# Fitting a nanobody to a PilZ domain

A methionine lies on one strand of this bacterial PilZ domain-containing protein, its flexible, sulfur-bearing side chain offering a greasy foothold. Nearby strands carry leucines, a lysine and arginines. Our binder is a 112-residue nanobody.

Target: MADSVDSMEKRRHQRRKVKITALLKMGIYLSGRGYAKDISLSGMCLVAPNLFKFIKQSQINDYLGAHIRIMFPSHALTVTGTLVRIDSAKGEGALAITNTSNDDAWQNICSG

Starting nanobody: EVQLVESGGGLVQAGGSLRLSCVASGIIIDDFAVAWYRQPPGNERDWVATIFGSETFYADSVKGRFTVSRDNAKNTLYLQMNSLEPEDTATYYCWDPPRQIWGQGTLVTVSS

A model of the two together, with the target as the first chain:
């Protein structure tokens, strides 16, 4: 009947494959257009070659933990979080979510 | 009271230009993302343009024709619309995502 704590936590990390246009901002000067390729309640993977492909391998550790802000125009929704992984060869970054502008809307998008 | 007020809409011939304004009162428009959306008659609200820090982003359908800008001293967001076409007919809204505030809208009608 009621889900266990482990089942609830598992659903928070369950990734849904998507392709949702995203506008990204890191700090004052780094911004770009990309898309989310998968999402969950706790995180997402972003594809933004114009931002991530130009981060040198020697610089990756400088950006891990960086605060990143995302706008999804199609959903009029913003999400913020921290970078936890960068794959500069693929132009991808993974984000751990810390806040959304509308938690219910985010939950609905994640459940499809 | 917190408000966003759009103005500058009206009837214009195809090929013409209009400049829309969105004045905020009771708040200072956040630098994160301030955006224009439009709702064509009988359709859902579509994204038009976003200012995201110092960067601007546009929907493909308006790129090259529309320019979004901001005057922080006047707490005002602008949308310059050039080379208007009948499919640009819509109610135009500004949006402040951190506060989830929408304006009342301003109607643009483009006649052939």
């Amino acid at each position: 009947m009621a889900d266990s704590v482990d089942s609830m936590e598992k659903r928070r990390h369950q990734r849904r494959k998507v392709k949702i246009t995203a506008l990204l901002k890191m700090g004052i000067y780094l911004s770009g257009r990309g898309y989310a390729k998968d999402i969950s309640l706790s995180g997402m993977c972003l594809v933004a070659p114009n931002l991530f492909k130009f981060i040198k391998q020697s610089q990756i550790n400088d950006y891990l933990g960086a605060h990143i802000r995302i706008m999804f125009p199609s959903h009029a929704l913003t999400v913020t979080g921290t970078l936890v992984r960068i794959d500069s060869a693929k132009g991808e970054g993974a984000l751990a979510i810390t806040n959304t502008s509308n938690d219910d809307a985010w939950q609905n998008i994640c459940s499809g | 009271e917190v408000q966003l007020v759009e103005s500058g809409g009206g009837l214009v011939q195809a090929g013409g230009s209009l400049r829309l304004s969105c004045v905020a009162s009771g708040i200072i428009i956040d630098d994160f993302a301030v955006a224009w959306y439009r709702q064509p008659p009988g359709n859902e609200r579509d994204w038009v343009a976003t200012i995201f820090g110092s960067e601007t982003f546009y929907a493909d359908s308006v790129k090259g024709r529309f320019t979004v800008s901001r005057d922080n001293a006047k707490n005002t967001l602008y949308l310059q619309m050039n080379s208007l076409e009948p499919e640009d007919t819509a109610t135009y809204y500004c949006w402040d995502p951190p506060r989830q505030i929408w304006g009342q809208g301003t109607l643009v009608t483009v006649s052939s």

Every structure and outcome here comes from computation, with no affinity measured. Numbering runs sequentially along each chain, without an antibody scheme.

Initially, the binder's Tyr37 and Trp95 rest on target Met71, while its CDR2 loop covers target Leu23. Each step applies swaps to the best design so far, the incumbent.

## p.Phe52Glu

Does this variant at least match the incumbent?

Prediction: No, it falls short.

Binder Phe52, in CDR2, lies against target Leu23, Leu24 and Lys25. Glutamate yields no reliable pose. An acid could pair with lysine, but that probably cannot compensate for losing a nonpolar ring.

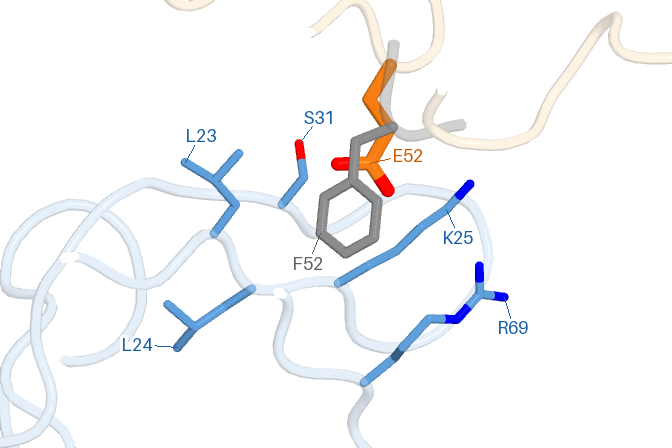
p.Phe52Glu near target Leu23, Leu24 and Lys25, with the old side chain gray, the new one orange and target residues blue. Only one of the repeated predictions is pictured each time, with dashes for its possible hydrogen bonds; the text goes by what most predictions agree on, which may be fewer bonds.

## p.Asp30Glu/p.Phe32Tyr/p.Thr50Asp/p.Phe57Tyr

How should this variant rank against the incumbent?

Prediction: Below it.

Binder Thr50 and Phe57 both touch target Leu23, Phe32 meets target Arg69, and Asp30 has no regular partner. The variant's placement is uncertain. Added polarity beside the leucine may hurt, though no swap is isolated.

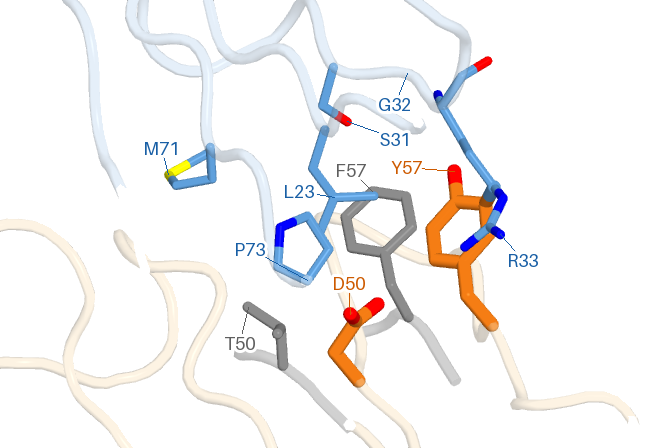
p.Phe57Tyr and p.Thr50Asp near target Leu23, Gly32 and Arg33.

## p.Asp30Glu/p.Phe32Tyr/p.Phe52His/p.Pro97Asp

Is this combination better, worse or the same?

Prediction: Worse.

The two CDR1 swaps recur, now with a smaller, more polar ring at binder position 52 and an acid replacing CDR3's Pro97, which rests on target Thr78. No dependable pose emerges, and any of the four could be responsible.

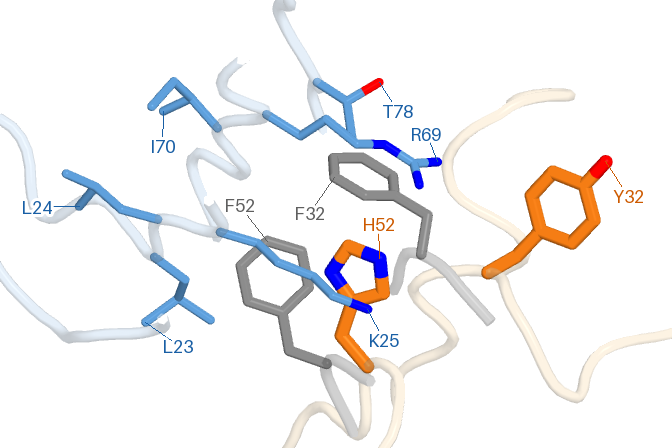
p.Phe52His and p.Phe32Tyr laid onto the earlier pose, near target Leu23, Lys25 and Arg69.

## p.Asp31Gly

What does this swap do to binding?

Prediction: It impairs binding.

Binder Asp31 only grazes target Lys25, yet glycine leaves the pose unresolved. So faint a contact explains little; the cause might be lost negative charge or a floppier CDR1.

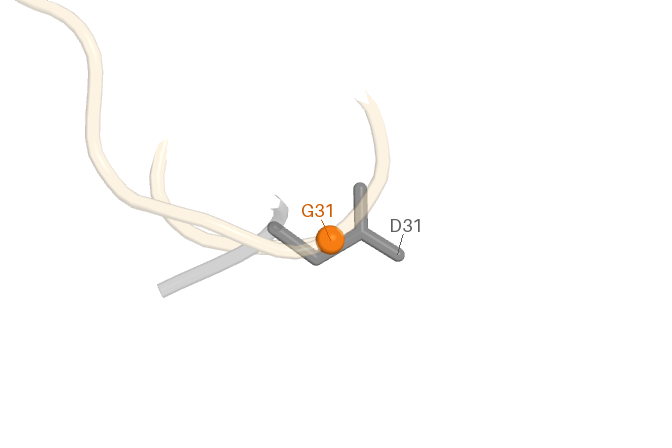
p.Asp31Gly, with no target residue close enough to draw.

## p.Asp30Lys

Does this charge reversal improve affinity?

Prediction: No, affinity drops.

Binder Asp30 has no lasting hold on the target, and the lysine variant cannot be placed confidently. Contacts offer no explanation, although lysine and arginines on the target could repel added positive charge.

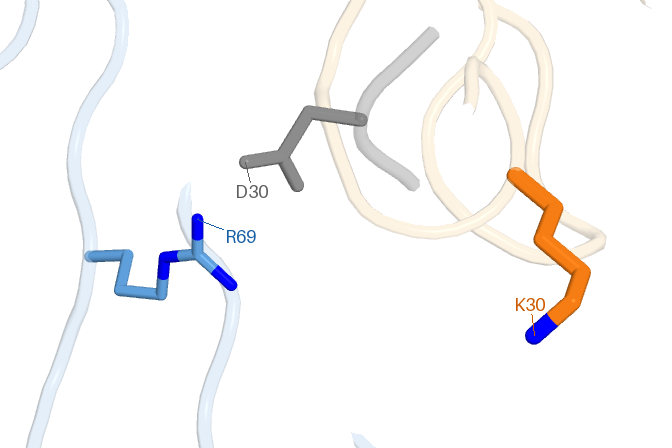
p.Asp30Lys laid onto the earlier pose, with target Arg69.

## p.Phe52Glu/p.Tyr58Gln

What is the net effect of this pair?

Prediction: A net loss in binding.

The ring over target Leu23 goes again, and the pose is again unclear. Binder Tyr58 hydrogen-bonds to target Arg33 through its backbone, which glutamine could also do. Since Glu52 already loses alone, glutamine's share is unknown.

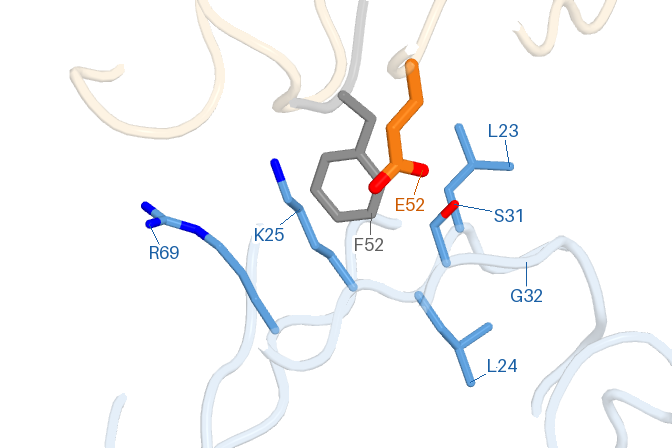
p.Phe52Glu near target Leu23, Leu24 and Lys25.

## p.Phe52Trp

Does this variant at least match the incumbent?

Prediction: Yes, and surpasses it.

Tryptophan keeps phenylalanine's contacts with target Leu23, Leu24 and Lys25 and extends to Arg69, Ile70 and Met71. Binder Gln100 also gains a hydrogen bond to the backbone of target Ala76. A broad ring spanning both strands plausibly explains the gain, as well as the losses with smaller, polar replacements. Trp52 is carried forward.

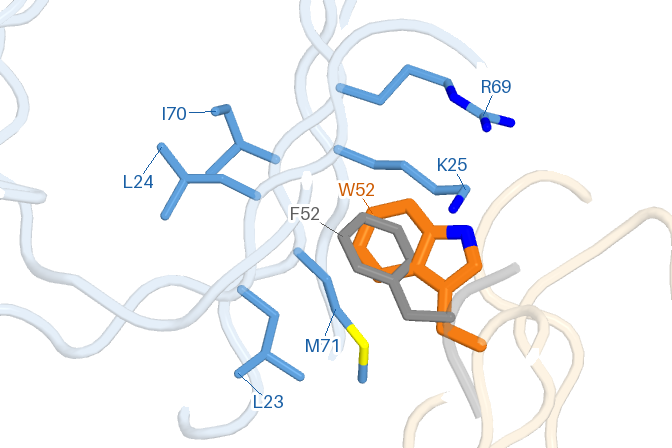
p.Phe52Trp with target Leu23, Leu24, Lys25, Arg69, Ile70 and Met71.

## p.Glu55Asp

Where does this variant rank?

Prediction: Above the incumbent.

Binder Glu55, in CDR2, hydrogen-bonds to target Ser31. Aspartate retains that bond and adds a salt bridge to target Lys25, while binder Trp47 picks up target Arg33. The charge is unchanged, so the shorter side chain apparently positions it better. Asp55 stays.

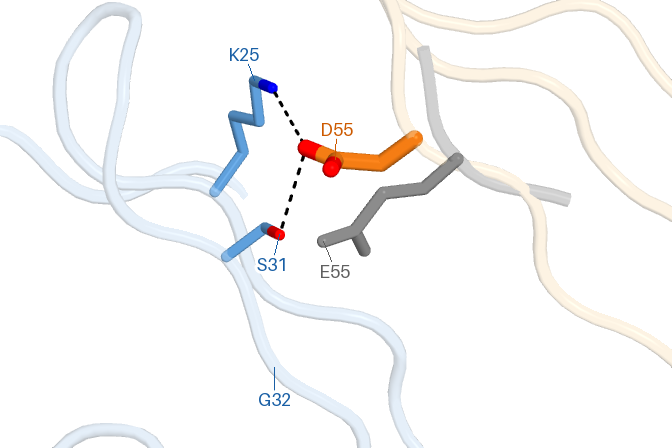
p.Glu55Asp beside target Lys25, Ser31 and Gly32.

## p.Phe32Ser/p.Gly53Asp/p.Tyr58Phe/p.Pro97Glu

Is this set better, worse or the same?

Prediction: Better.

Where glycine had no stable contact, binder Asp53 nestles against target Lys25 and forms a salt bridge. Glu97 turns proline's glancing contacts into packing on target Met71 and Thr78, plus a hydrogen bond to Thr78. Ser32 gives up a marginal touch on target Arg69, and Phe58 preserves the backbone bond to Arg33.

Elsewhere, binder Tyr37 and Thr50 lose target Met71, and Trp47 loses Arg33. The new acids are plausible contributors, but credit belongs to the set, and all four swaps are kept.

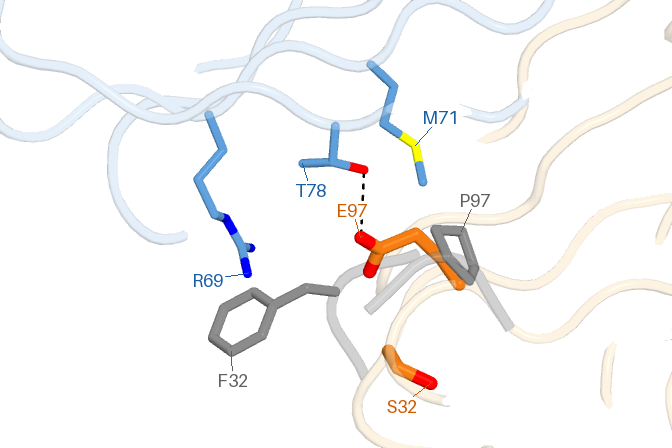
p.Pro97Glu and p.Phe32Ser near target Arg69, Met71 and Thr78.

## p.Thr50Ser/p.Phe57Tyr/p.Phe58Asn/p.Glu97Leu

What do these swaps do to binding?

Prediction: They impair it severely.

Binder Thr50 and Phe57 both help cover target Leu23, Phe58 bonds to Arg33, and Glu97 bonds to Thr78 through a group leucine lacks. The variant has no trustworthy pose. With so much disturbed, the damage cannot be apportioned.

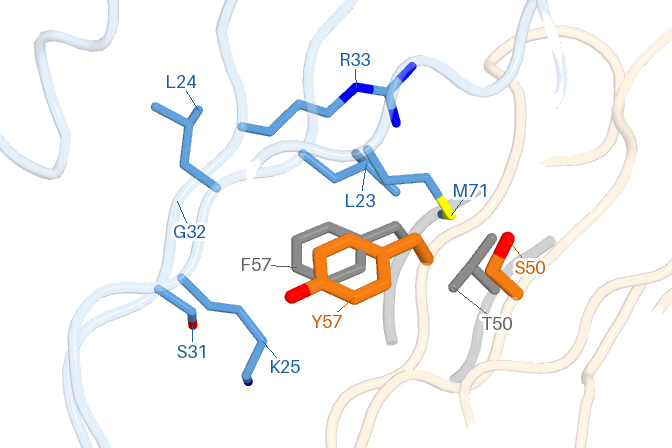
p.Phe57Tyr and p.Thr50Ser near target Leu23, Gly32 and Arg33.

## p.Phe57Leu/p.Phe58Tyr

Does this pair improve affinity?

Prediction: No, affinity drops sharply.

Binder Leu57 still touches target Leu23 and Arg33, but Tyr58 loses the backbone hydrogen bond and merely brushes Arg33. Tyrosine made that bond in earlier designs, so perhaps leucine shifts this stretch of CDR2. The pair cannot settle that.

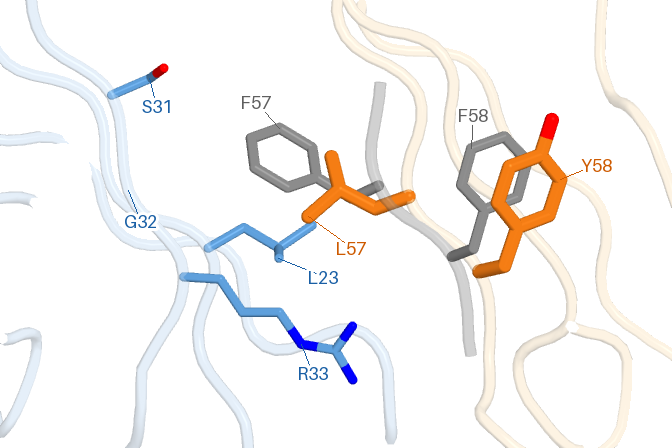
p.Phe57Leu and p.Phe58Tyr near target Leu23 and Arg33.

## p.Ala59Ser/p.Trp95Ser

What is the net effect of these two serines?

Prediction: A large loss in binding.

Binder Ala59 scarcely reaches target Arg33, whereas Trp95, in CDR3, lies on target Met71 and Ala76. The variant finds no convincing pose. Removing the big ring is the likelier cause, though it is not tested alone.

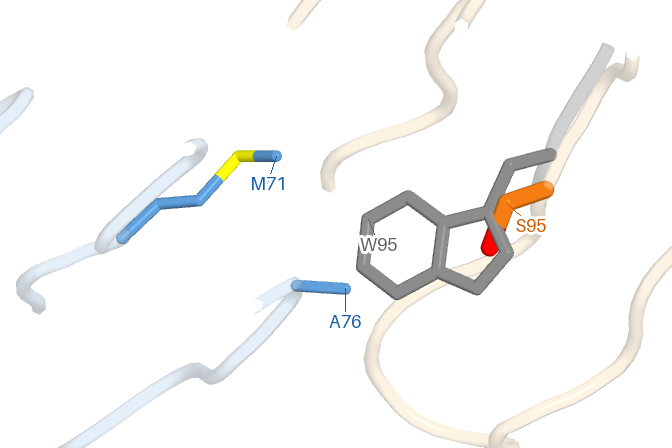
p.Trp95Ser beside target Met71 and Ala76.

## p.Glu97Asn

Does this variant at least match the incumbent?

Prediction: No, it falls short.

Asparagine keeps glutamate's contact with target Met71 and its hydrogen bond to Thr78, but no longer packs against that threonine. The bond alone seems insufficient; glutamate's length, its charge or both may matter.

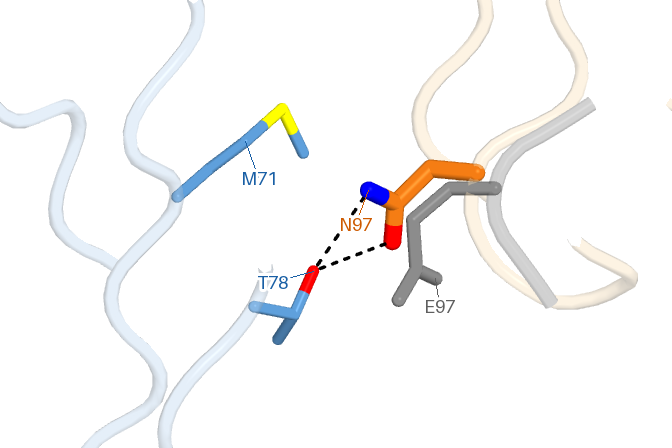
p.Glu97Asn beside target Met71 and Thr78.

## p.Ala33Ile/p.Val34Ser

How does this pair rank?

Prediction: Above the incumbent.

In CDR1, binder Ile33 meets target Met71 as alanine did, but offers more nonpolar surface. Position 34 stays off the interface. Binder Trp52 regains a lapsed contact with target Ile70, while Asp53, Phe57 and Glu97 lose packing on Lys25, Arg33 and Met71, respectively. A snugger fit around the methionine may explain the gain, but the swaps are inseparable here. Both are kept.

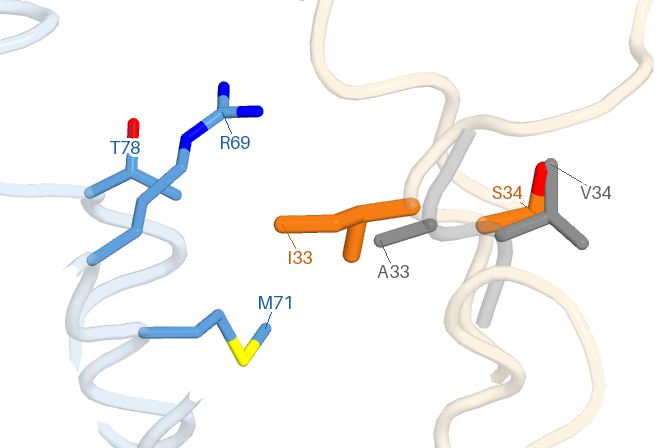
p.Ala33Ile and p.Val34Ser with target Arg69, Met71 and Thr78.

## p.Ala35Met

Is this variant better, worse or the same?

Prediction: Worse.

Binder Ala35, in CDR1, only skims target Met71. Methionine presses against Met71 and Pro73, but binder Tyr37 and Trp102 lose target Ala76, and Trp52 loses Ile70. The extra bulk probably props the surfaces apart.

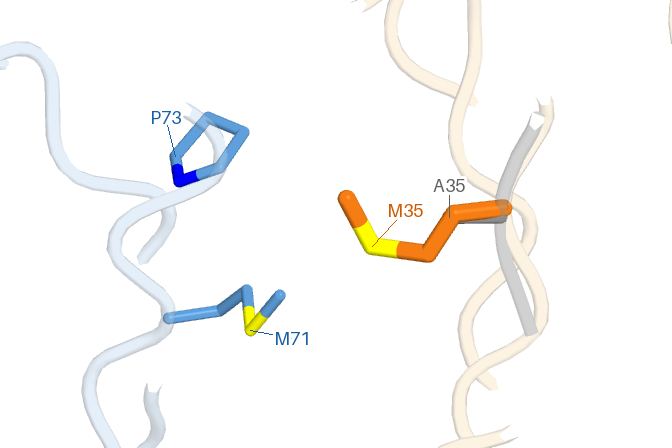
p.Ala35Met against target Met71 and Pro73.

## p.Ala35Asp

What does this swap do to binding?

Prediction: It greatly impairs binding.

Instead of lying near target Met71, binder Asp35 contacts target Arg33 and forms a salt bridge, in a different pose. The original arrangement probably cannot accommodate a charge in this tight, nonpolar spot.

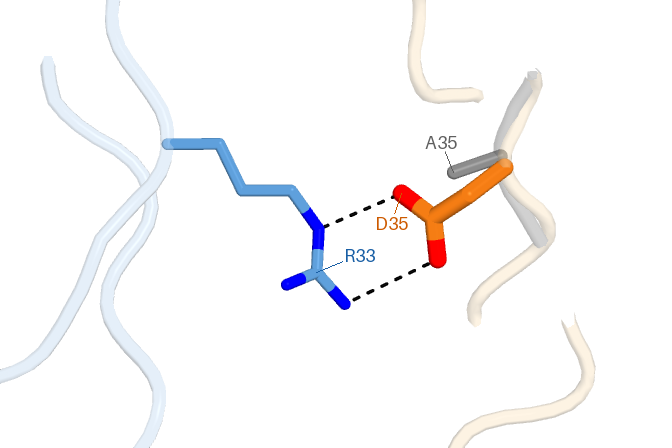
p.Ala35Asp with target Arg33, the old binder laid onto the new pose.

## The overall best

The best design comes from the p.Ala33Ile/p.Val34Ser step and also carries p.Phe32Ser/p.Phe52Trp/p.Gly53Asp/p.Glu55Asp/p.Tyr58Phe/p.Pro97Glu. It is predicted to bind far better than the start, with a confidently modelled interface.

Final nanobody: EVQLVESGGGLVQAGGSLRLSCVASGIIIDDSISAWYRQPPGNERDWVATIWDSDTFFADSVKGRFTVSRDNAKNTLYLQMNSLEPEDTATYYCWDEPRQIWGQGTLVTVSS

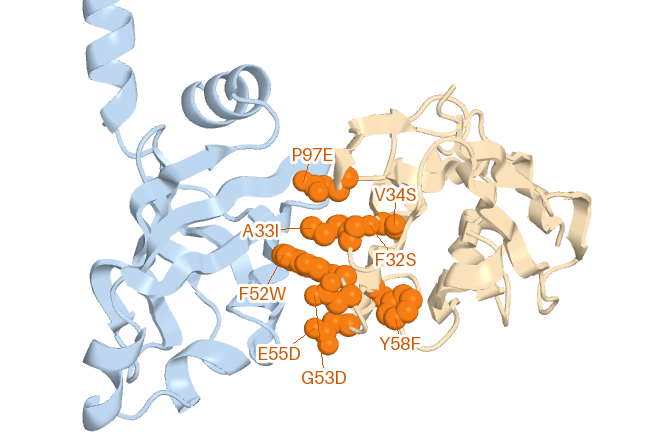
The final complex, target pale blue and binder pale orange, with side chains that differ from the start as orange spheres.

## What this target wants

The predictions favor a nonpolar center. Binder Trp52 spans target Leu23 and Met71, with Ile33 and Trp95 also on the methionine, and Trp47, Thr50 and Phe57 on the leucine. Framework aromatics Tyr37, Trp47 and Trp102 share the cover of target Pro73 and Ala76.

Around that center, they favor well-placed acids: binder Asp53 and Asp55 for target Lys25, Asp60 for Arg33, and Glu97 for Arg69 and Thr78. Binder Phe58 holds target Arg33 through its backbone.

They disfavor glutamate at binder position 52, asparagine at 97, lysine at 30, glycine at 31, and bulk or charge at 35. Replacing Thr50, Phe57 or Trp95 also looks risky, although that evidence comes only from combined swaps.